# Mutating a minibinder against a Filimonas zeae DNA-binding protein

The target is a Cro/C1-type HTH DNA-binding domain-containing protein from Filimonas zeae.

Target sequence: MITEPPFSTAKKLIDSGHIQNIKDLLDTVPKTRLARAMKTAPERFNKLIENPPLFTFEDAYKIADLIGVDERTLVLIIHEEKVRQQQFKEKAQKTKTKK

Starting binder sequence: SKNTKKFKKLVDKLVKILKKINKEPKHIKALERARKKVLRDVKKIKNEKTFVRKAEKLLFKLFGKLPLHENFDIIMKAEKEVESMV

Co-folded model of the target and the binder:
């Protein structure tokens, strides 16, 4: 567990329900800082964020351990990121049906 | 214990379900390795007061190498089954 900002801030915001997906998490913990703490190549981490189906459960567990929250919470946060991106993609498709 | 037997039955059921969804050889191999390790480690849980918490950790290890989104509903249902073990 990392007890310093921005990880300590992320823990508080997760515990209070203010972080509910990966986008919200990255608004608090910069992506490069998180990738370094996970010991994951920045290029791989970018692919995970841009394509959430690539996440494994182990990826979620690493983030949970770093922040000091329950593993189930991070599994939900990553799953909700796929839901968020899918909803955004569906809205974009509907707006394309103009002339 | 009785909960140990329940957990072993749950793991064997989960492995069958997960093999139907996760067809890649790397996932099958990882799942079989995890099953073996998890079933060995559940026997080491001696304290009934901590059984559920430790069994949940073992359940998480079973799923570790698998894609999260495709298996999300399965792990959530399995976790509830473990929580109901006393």
């Amino acid at each position: 567990m990392i007890t310093e900002p921005p990880f300590s801030t992320a823990k508080k915001l997760i515990d209070s329900g203010h972080i509910q997906n990966i986008k919200d998490l990255l608004d608090t913990v910069p992506k490069t800082r998180l990738a370094r703490a996970m010991k994951t190549a920045p290029e791989r981490f970018n692919k995970l964020i841009e394509n959430p189906p690539l996440f494994t459960f182990e990826d979620a567990y690493k983030i949970a351990d770093l922040i000091g929250v329950d593993e189930r919470t991070l599994v939900l946060i990553i799953h909700e990121e796929k839901v968020r991106q899918q909803q955004f993609k569906e809205k974009a498709q509907k707006t394309k049906t103009k002339k | 214990s009785k909960n140990t037997k329940k957990f072993k039955k749950l793991v064997d059921k989960l492995v069958k379900i997960l093999k139907k969804i996760n067809k890649e050889p790397k996932h099958i191999k990882a799942l079989e390795r995890a099953r073996k390790k998890v079933l060995r480690d559940v026997k080491k849980i001696k304290n009934e007061k901590t059984f559920v918490r430790k069994a949940e950790k073992l359940l998480f290890k079973l799923f570790g190498k698998l894609p999260l989104h495709e298996n999300f509903d399965i792990i959530m249902k399995a976790e509830k089954e473990v929580e109901s073990m006393v």

All structures here, and the binding verdicts drawn from their interfaces, are computed rather than measured.

1. Problem: The starting binder is the first template, meaning the best design so far. Is combining L66F, P67V and E83R bad news for it? Solution: Yes, predicted binding suffers. In the binder's interface loop, F66 keeps the backbone hydrogen bond to target F57 but loses leucine's packing there, while V67 only grazes the target, as proline did. On helix 4, R83 replaces a salt bridge to target R72 with a nearby like charge. Lost packing and repulsion could both contribute.

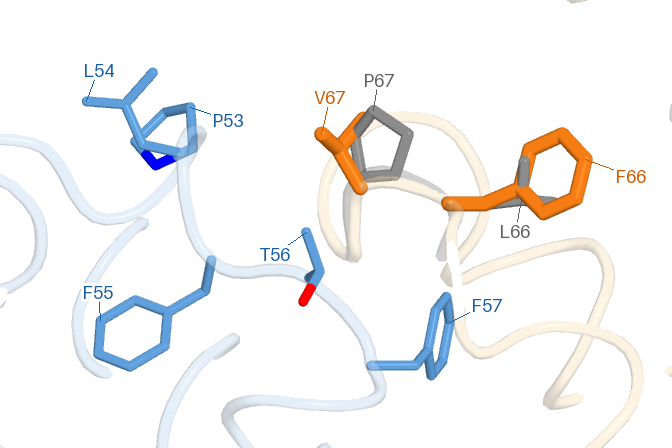
P67V and L66F beside target P53, L54, F55, T56 and F57, with old side chains gray, new ones orange and target residues blue. Throughout, dashed lines are the polar contacts of just the one model drawn; a bond that most other predictions lack is treated as absent in the text.

2. Problem: Would L66F, I75Q and M76Q make the binder better? Solution: Probably not; it looks much worse. F66 again fails to pack against target F57. On helix 4, Q75 still touches that ring, and Q76 loses a faint contact with target V75. A polar amide may suit F57 less well than isoleucine does, but this candidate cannot separate the mutations.

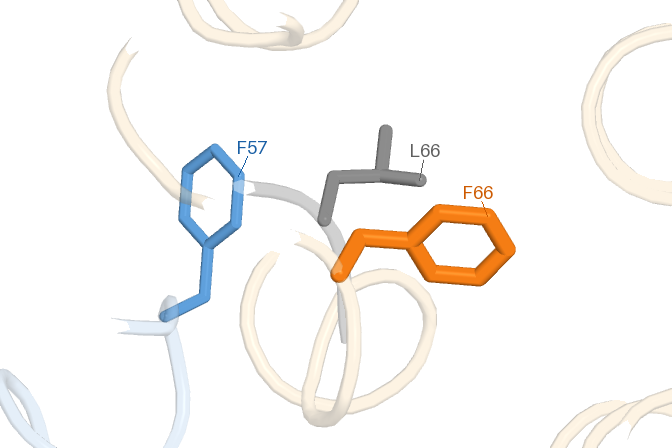
L66F beside target F57.

3. Problem: Would you expect H69E to loosen the binder's hold? Solution: No, the predicted hold tightens. This loop residue gives up histidine's contacts with target P52 and I78, but still hydrogen-bonds to target H79 and rests against P53 and K82. A negative charge near that lysine plausibly outweighs the lost contacts. The candidate becomes the template.

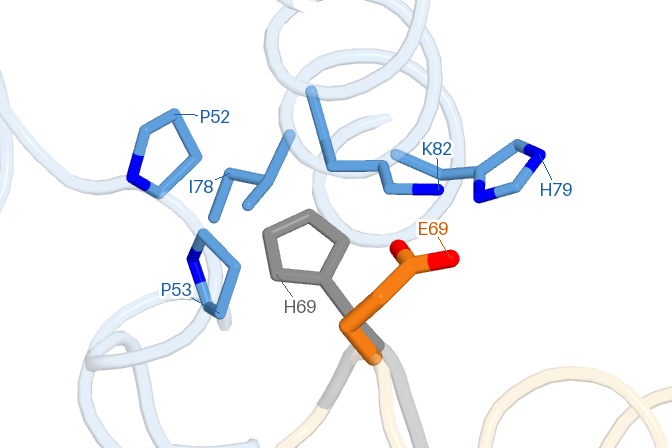
H69E with target P52, P53, I78, H79 and K82.

4. Problem: Does N71D make this a weaker binder? Solution: Yes, far weaker in the prediction, which finds no reliable bound arrangement. Binder N71 lies in the loop against target F57. Aspartate is about the same size, so the likely trouble is a charge beside a hydrophobic ring, or the loss of an amide that supports the loop.

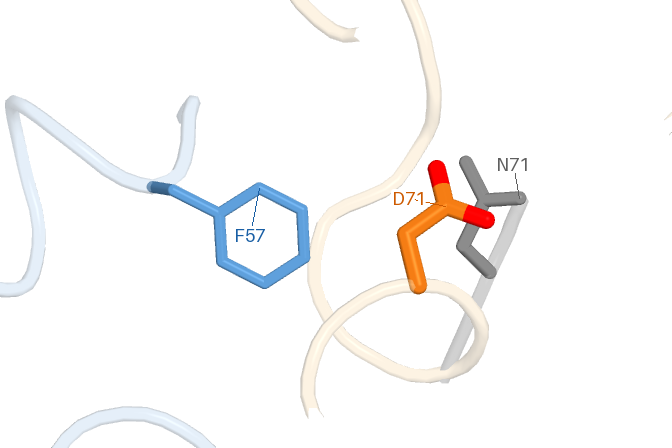
N71D beside target F57.

5. Problem: Is E83I bad news for binding? Solution: No, good news: predicted binding rises. The helix 4 glutamate forms a salt bridge with target R72, whereas isoleucine makes no lasting contact with the target. The contacts do not explain the gain, though the bridge appears dispensable. The template takes on I83.

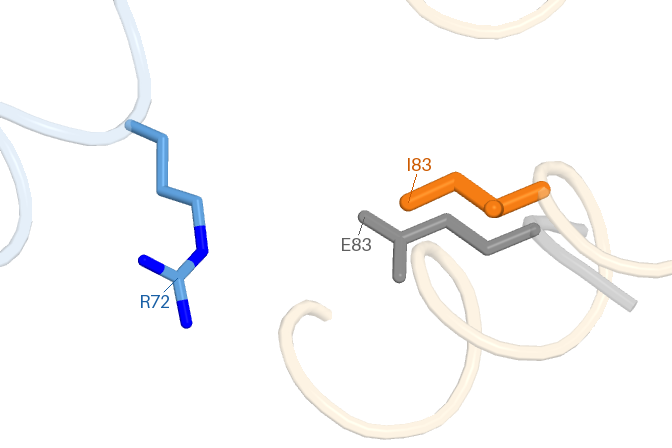
E83I near target R72.

6. Problem: Would K57H, L68W and M76L improve the binder? Solution: Probably not; it looks worse. On helix 3, H57 trades lysine's salt bridge to target E71 for a hydrogen bond and packing. In the loop, W68 spreads toward target P52, P53, H79 and K82 but leaves V75, while L76 loses methionine's faint contacts. Binder E69 also loses its hydrogen bond to target H79, so the larger ring may disturb its neighbour, though no single mutation can be blamed.

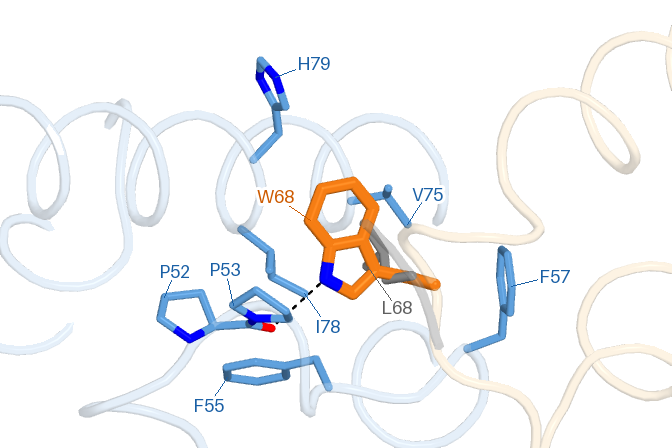
L68W among target P52, P53, F55, F57, V75, I78 and H79.

7. Problem: Would you expect K5N, R35E and E79L to loosen the hold? Solution: No, they tighten it in the model. Binder positions 5 and 35, on helices 1 and 2, have no steady target contact before or after. On helix 4, L79 keeps glutamate's packing against target R72 without its salt bridge. Binder E56 now pairs with that arginine, and binder K57 packs against target E71. This division of labour may help, but the credit belongs to the whole set, and all three mutations enter the template.

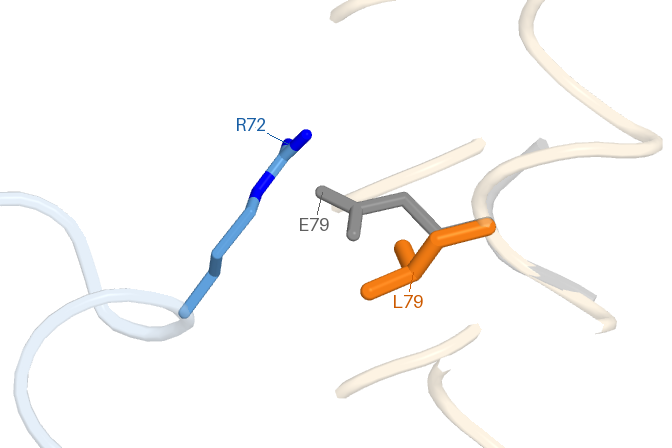
E79L beside target R72.

8. Problem: Does F63M weaken the binder? Solution: Yes, predicted binding is much weaker. Both residues pack against target F57 from helix 3, but a flexible methionine may brace it less well than a rigid ring. Nearby, binder F60 loses its backbone hydrogen bond to target Y61, and binder E56 comes close to the like-charged target D70.

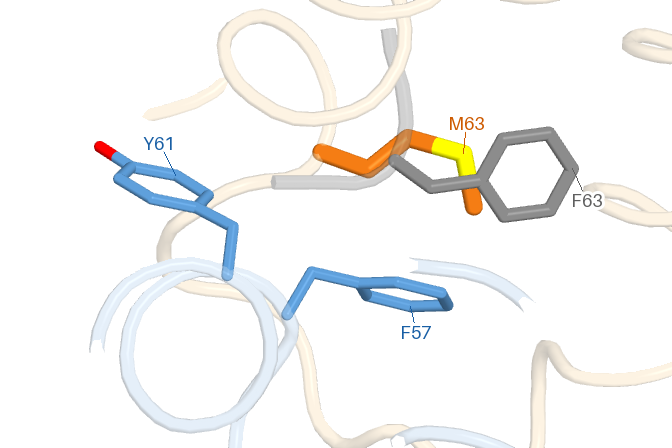
F63M with target F57 and Y61.

9. Problem: Is E69V bad news for binding? Solution: Yes, predicted binding suffers badly. In the current template, E69 hydrogen-bonds to target H79 and forms a salt bridge with target K82. Valine touches target P53 and K82 but can make neither polar bond. Together with H69E, this suggests that the site rewards a hydrogen-bonding side chain, preferably an acidic one.

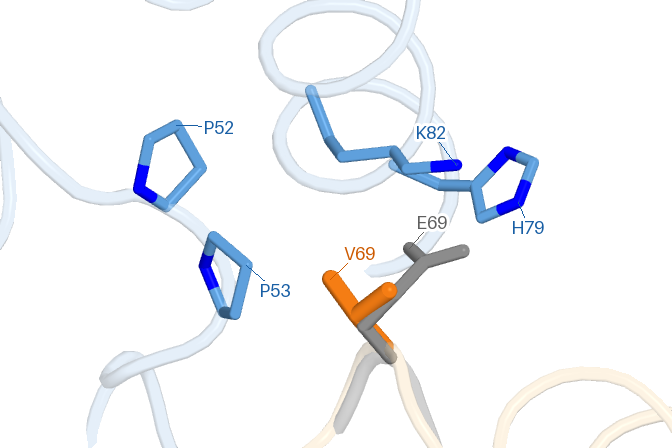
E69V with target P52, P53, H79 and K82.

10. Problem: Would E56D make the binder better? Solution: Probably not; it looks far worse. Glutamate reaches from helix 3 to form a salt bridge with target R72, which aspartate only brushes. The charge is the same, so the shorter reach is the likely cause.

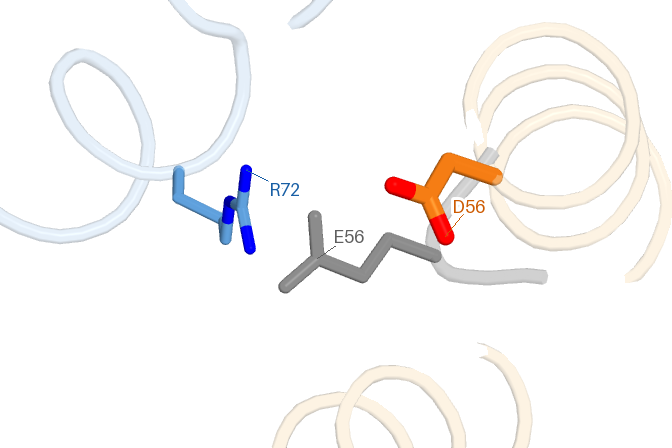
E56D near target R72.

11. Problem: Would you expect L68W alone to loosen the hold? Solution: Yes, the modelled hold loosens sharply. Leucine fits against target F57, V75 and I78 and makes a backbone hydrogen bond with F55. Tryptophan keeps these contacts, adds packing against target P53, F55 and H79, and hydrogen-bonds to the P52 backbone. However, binder F60 loses its contacts with target Y61, suggesting that the extra bulk shifts the binder out of its best fit.

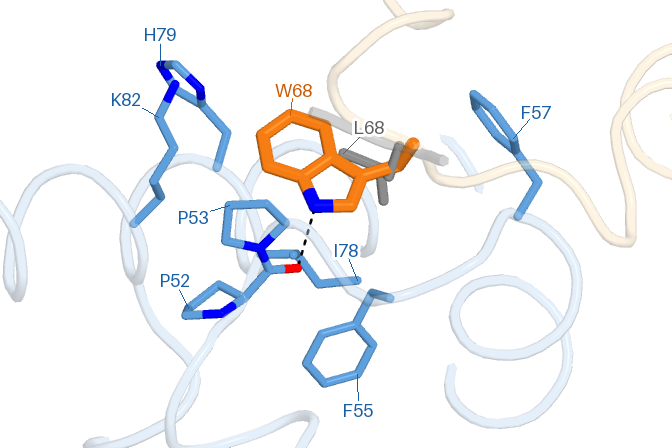
L68W among target P52, P53, F55, F57, I78, H79 and K82.

12. Problem: Does L79F make this a weaker binder? Solution: Yes, far weaker by prediction. Both side chains pack against target R72, but with phenylalanine, binder L66 no longer packs against target F57 and binder F60 loses its hydrogen bond to target Y61. The ring may be too bulky here.

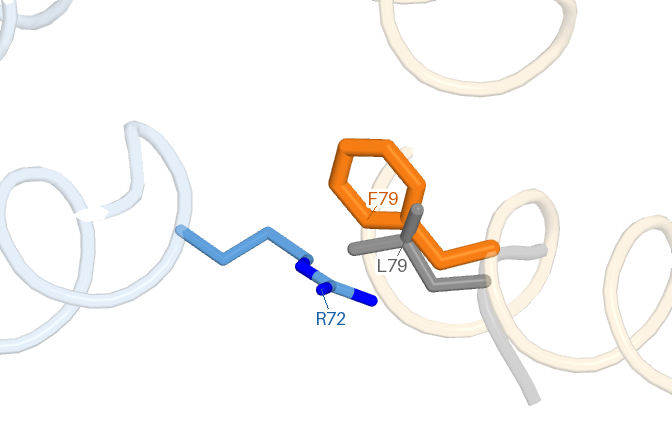
L79F beside target R72.

13. Problem: Is L66V bad news for binding? Solution: Yes, predicted binding falls steeply, and the binder's placement becomes uncertain. L66 meets target F57 through both its side chain and a backbone hydrogen bond. Valine is shorter and branches next to the backbone, which could upset either contact. Since phenylalanine also fails to pack here, leucine's particular shape seems to matter.

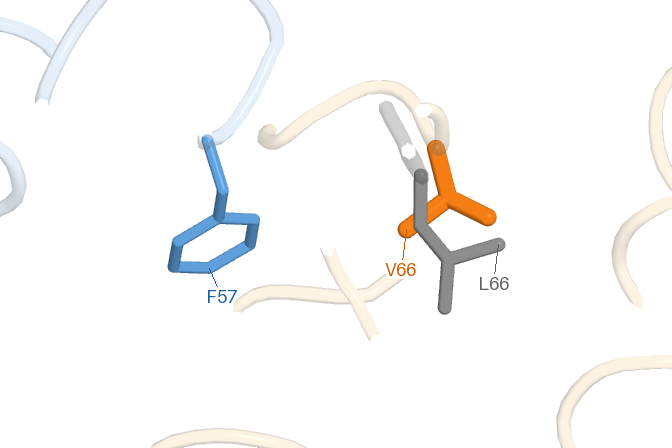
L66V beside target F57.

14. Problem: Would I75F make the binder better? Solution: Probably not; it looks much worse. Phenylalanine still packs against target F57, but binder E56 loses its salt bridge to target R72, and binder F60 its hydrogen bond to target Y61. A larger residue on helix 4 may push helix 3 out of position.

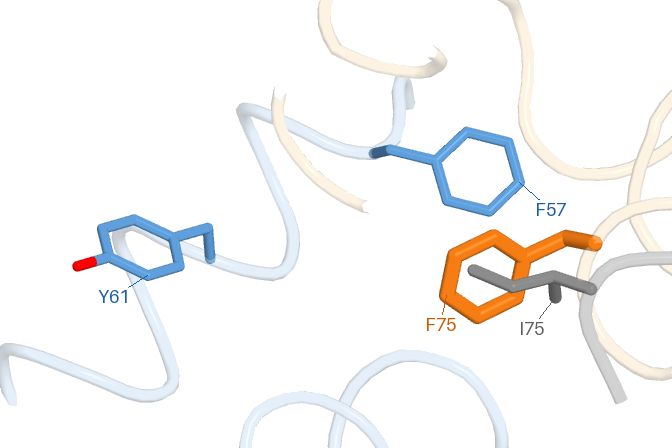
I75F with target F57 and Y61.

15. Problem: Would you expect E56D, K57H and K65R to loosen the hold? Solution: Yes, greatly, and no dependable complex is predicted. The original residues form salt bridges with target R72, E71 and E58, respectively. Aspartate shortens the reach and histidine is mostly uncharged, while arginine keeps the charge in a different shape. E56D is damaging alone, so the roles of the other two remain unclear.

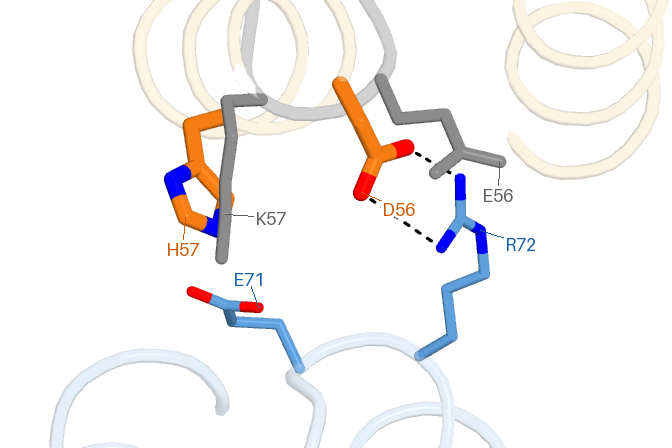
E56D and K57H with target E71 and R72.

16. Problem: Do N71K, F72N and L79E weaken the binder? Solution: Yes, severely in the model, which cannot place the candidate with confidence. In the template, N71 packs against target F57, F72 against target V75, L76 and H79, and L79 against target R72. Adding charge or polarity at all these sites probably spoils the packing, although earlier templates tolerate E79.

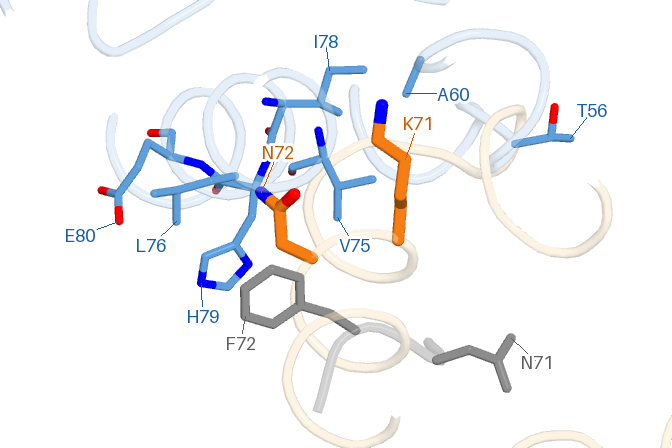
F72N and N71K, overlaid on the template's pose, with target T56, A60, V75, L76, I78, H79 and E80.

17. Problem: Is F72A bad news for binding? Solution: Yes, predicted binding drops a long way. From helix 4, phenylalanine covers target V75, L76 and H79, whereas alanine only skims target F57 and V75. Removing the ring probably leaves this largely hydrophobic patch uncovered.

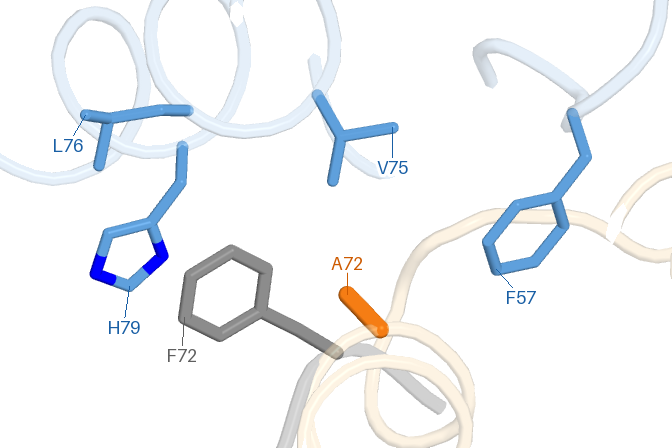
F72A with target F57, V75, L76 and H79.

The best design is candidate 7, which carries K5N, R35E, H69E, E79L and E83I. It is predicted to bind far better than the starting binder, with a confidently modelled interface.

Final binder sequence: SKNTNKFKKLVDKLVKILKKINKEPKHIKALERAEKKVLRDVKKIKNEKTFVRKAEKLLFKLFGKLPLEENFDIIMKALKEVISMV

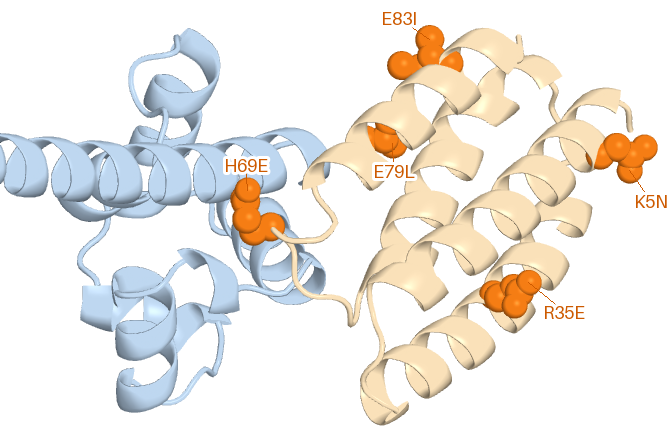
The whole final complex, with the target pale blue, the binder pale orange and the side chains that differ from the start as orange spheres.

The predictions favor a closely fitted, mostly hydrophobic cluster around target F57, made of binder F63, L66, L68, I75 and the uncharged N71. Binder F72 supplies a ring against target V75, L76 and H79, while F60 lies against target Y61, E71 and R72. Backbone hydrogen bonds from binder G64, L66 and L68 to target E58, F57 and F55 anchor the loop. The bond between binder F60 and target Y61 disappears in many poorer candidates, so it seems worth preserving.

Around this core, the predictions favor long, complementary charged side chains: binder E56 for target R72, K57 for target E71, K65 for target E58, and E69 for target H79 and K82. Binder positions 79 and 83 do well with leucine and isoleucine, without salt bridges of their own. The changes to avoid are larger rings at binder positions 68, 75 and 79, loss of the rings at 63 and 72, a differently shaped residue at 66, charge at 71, a shorter acid at 56 and a nonpolar residue at 69.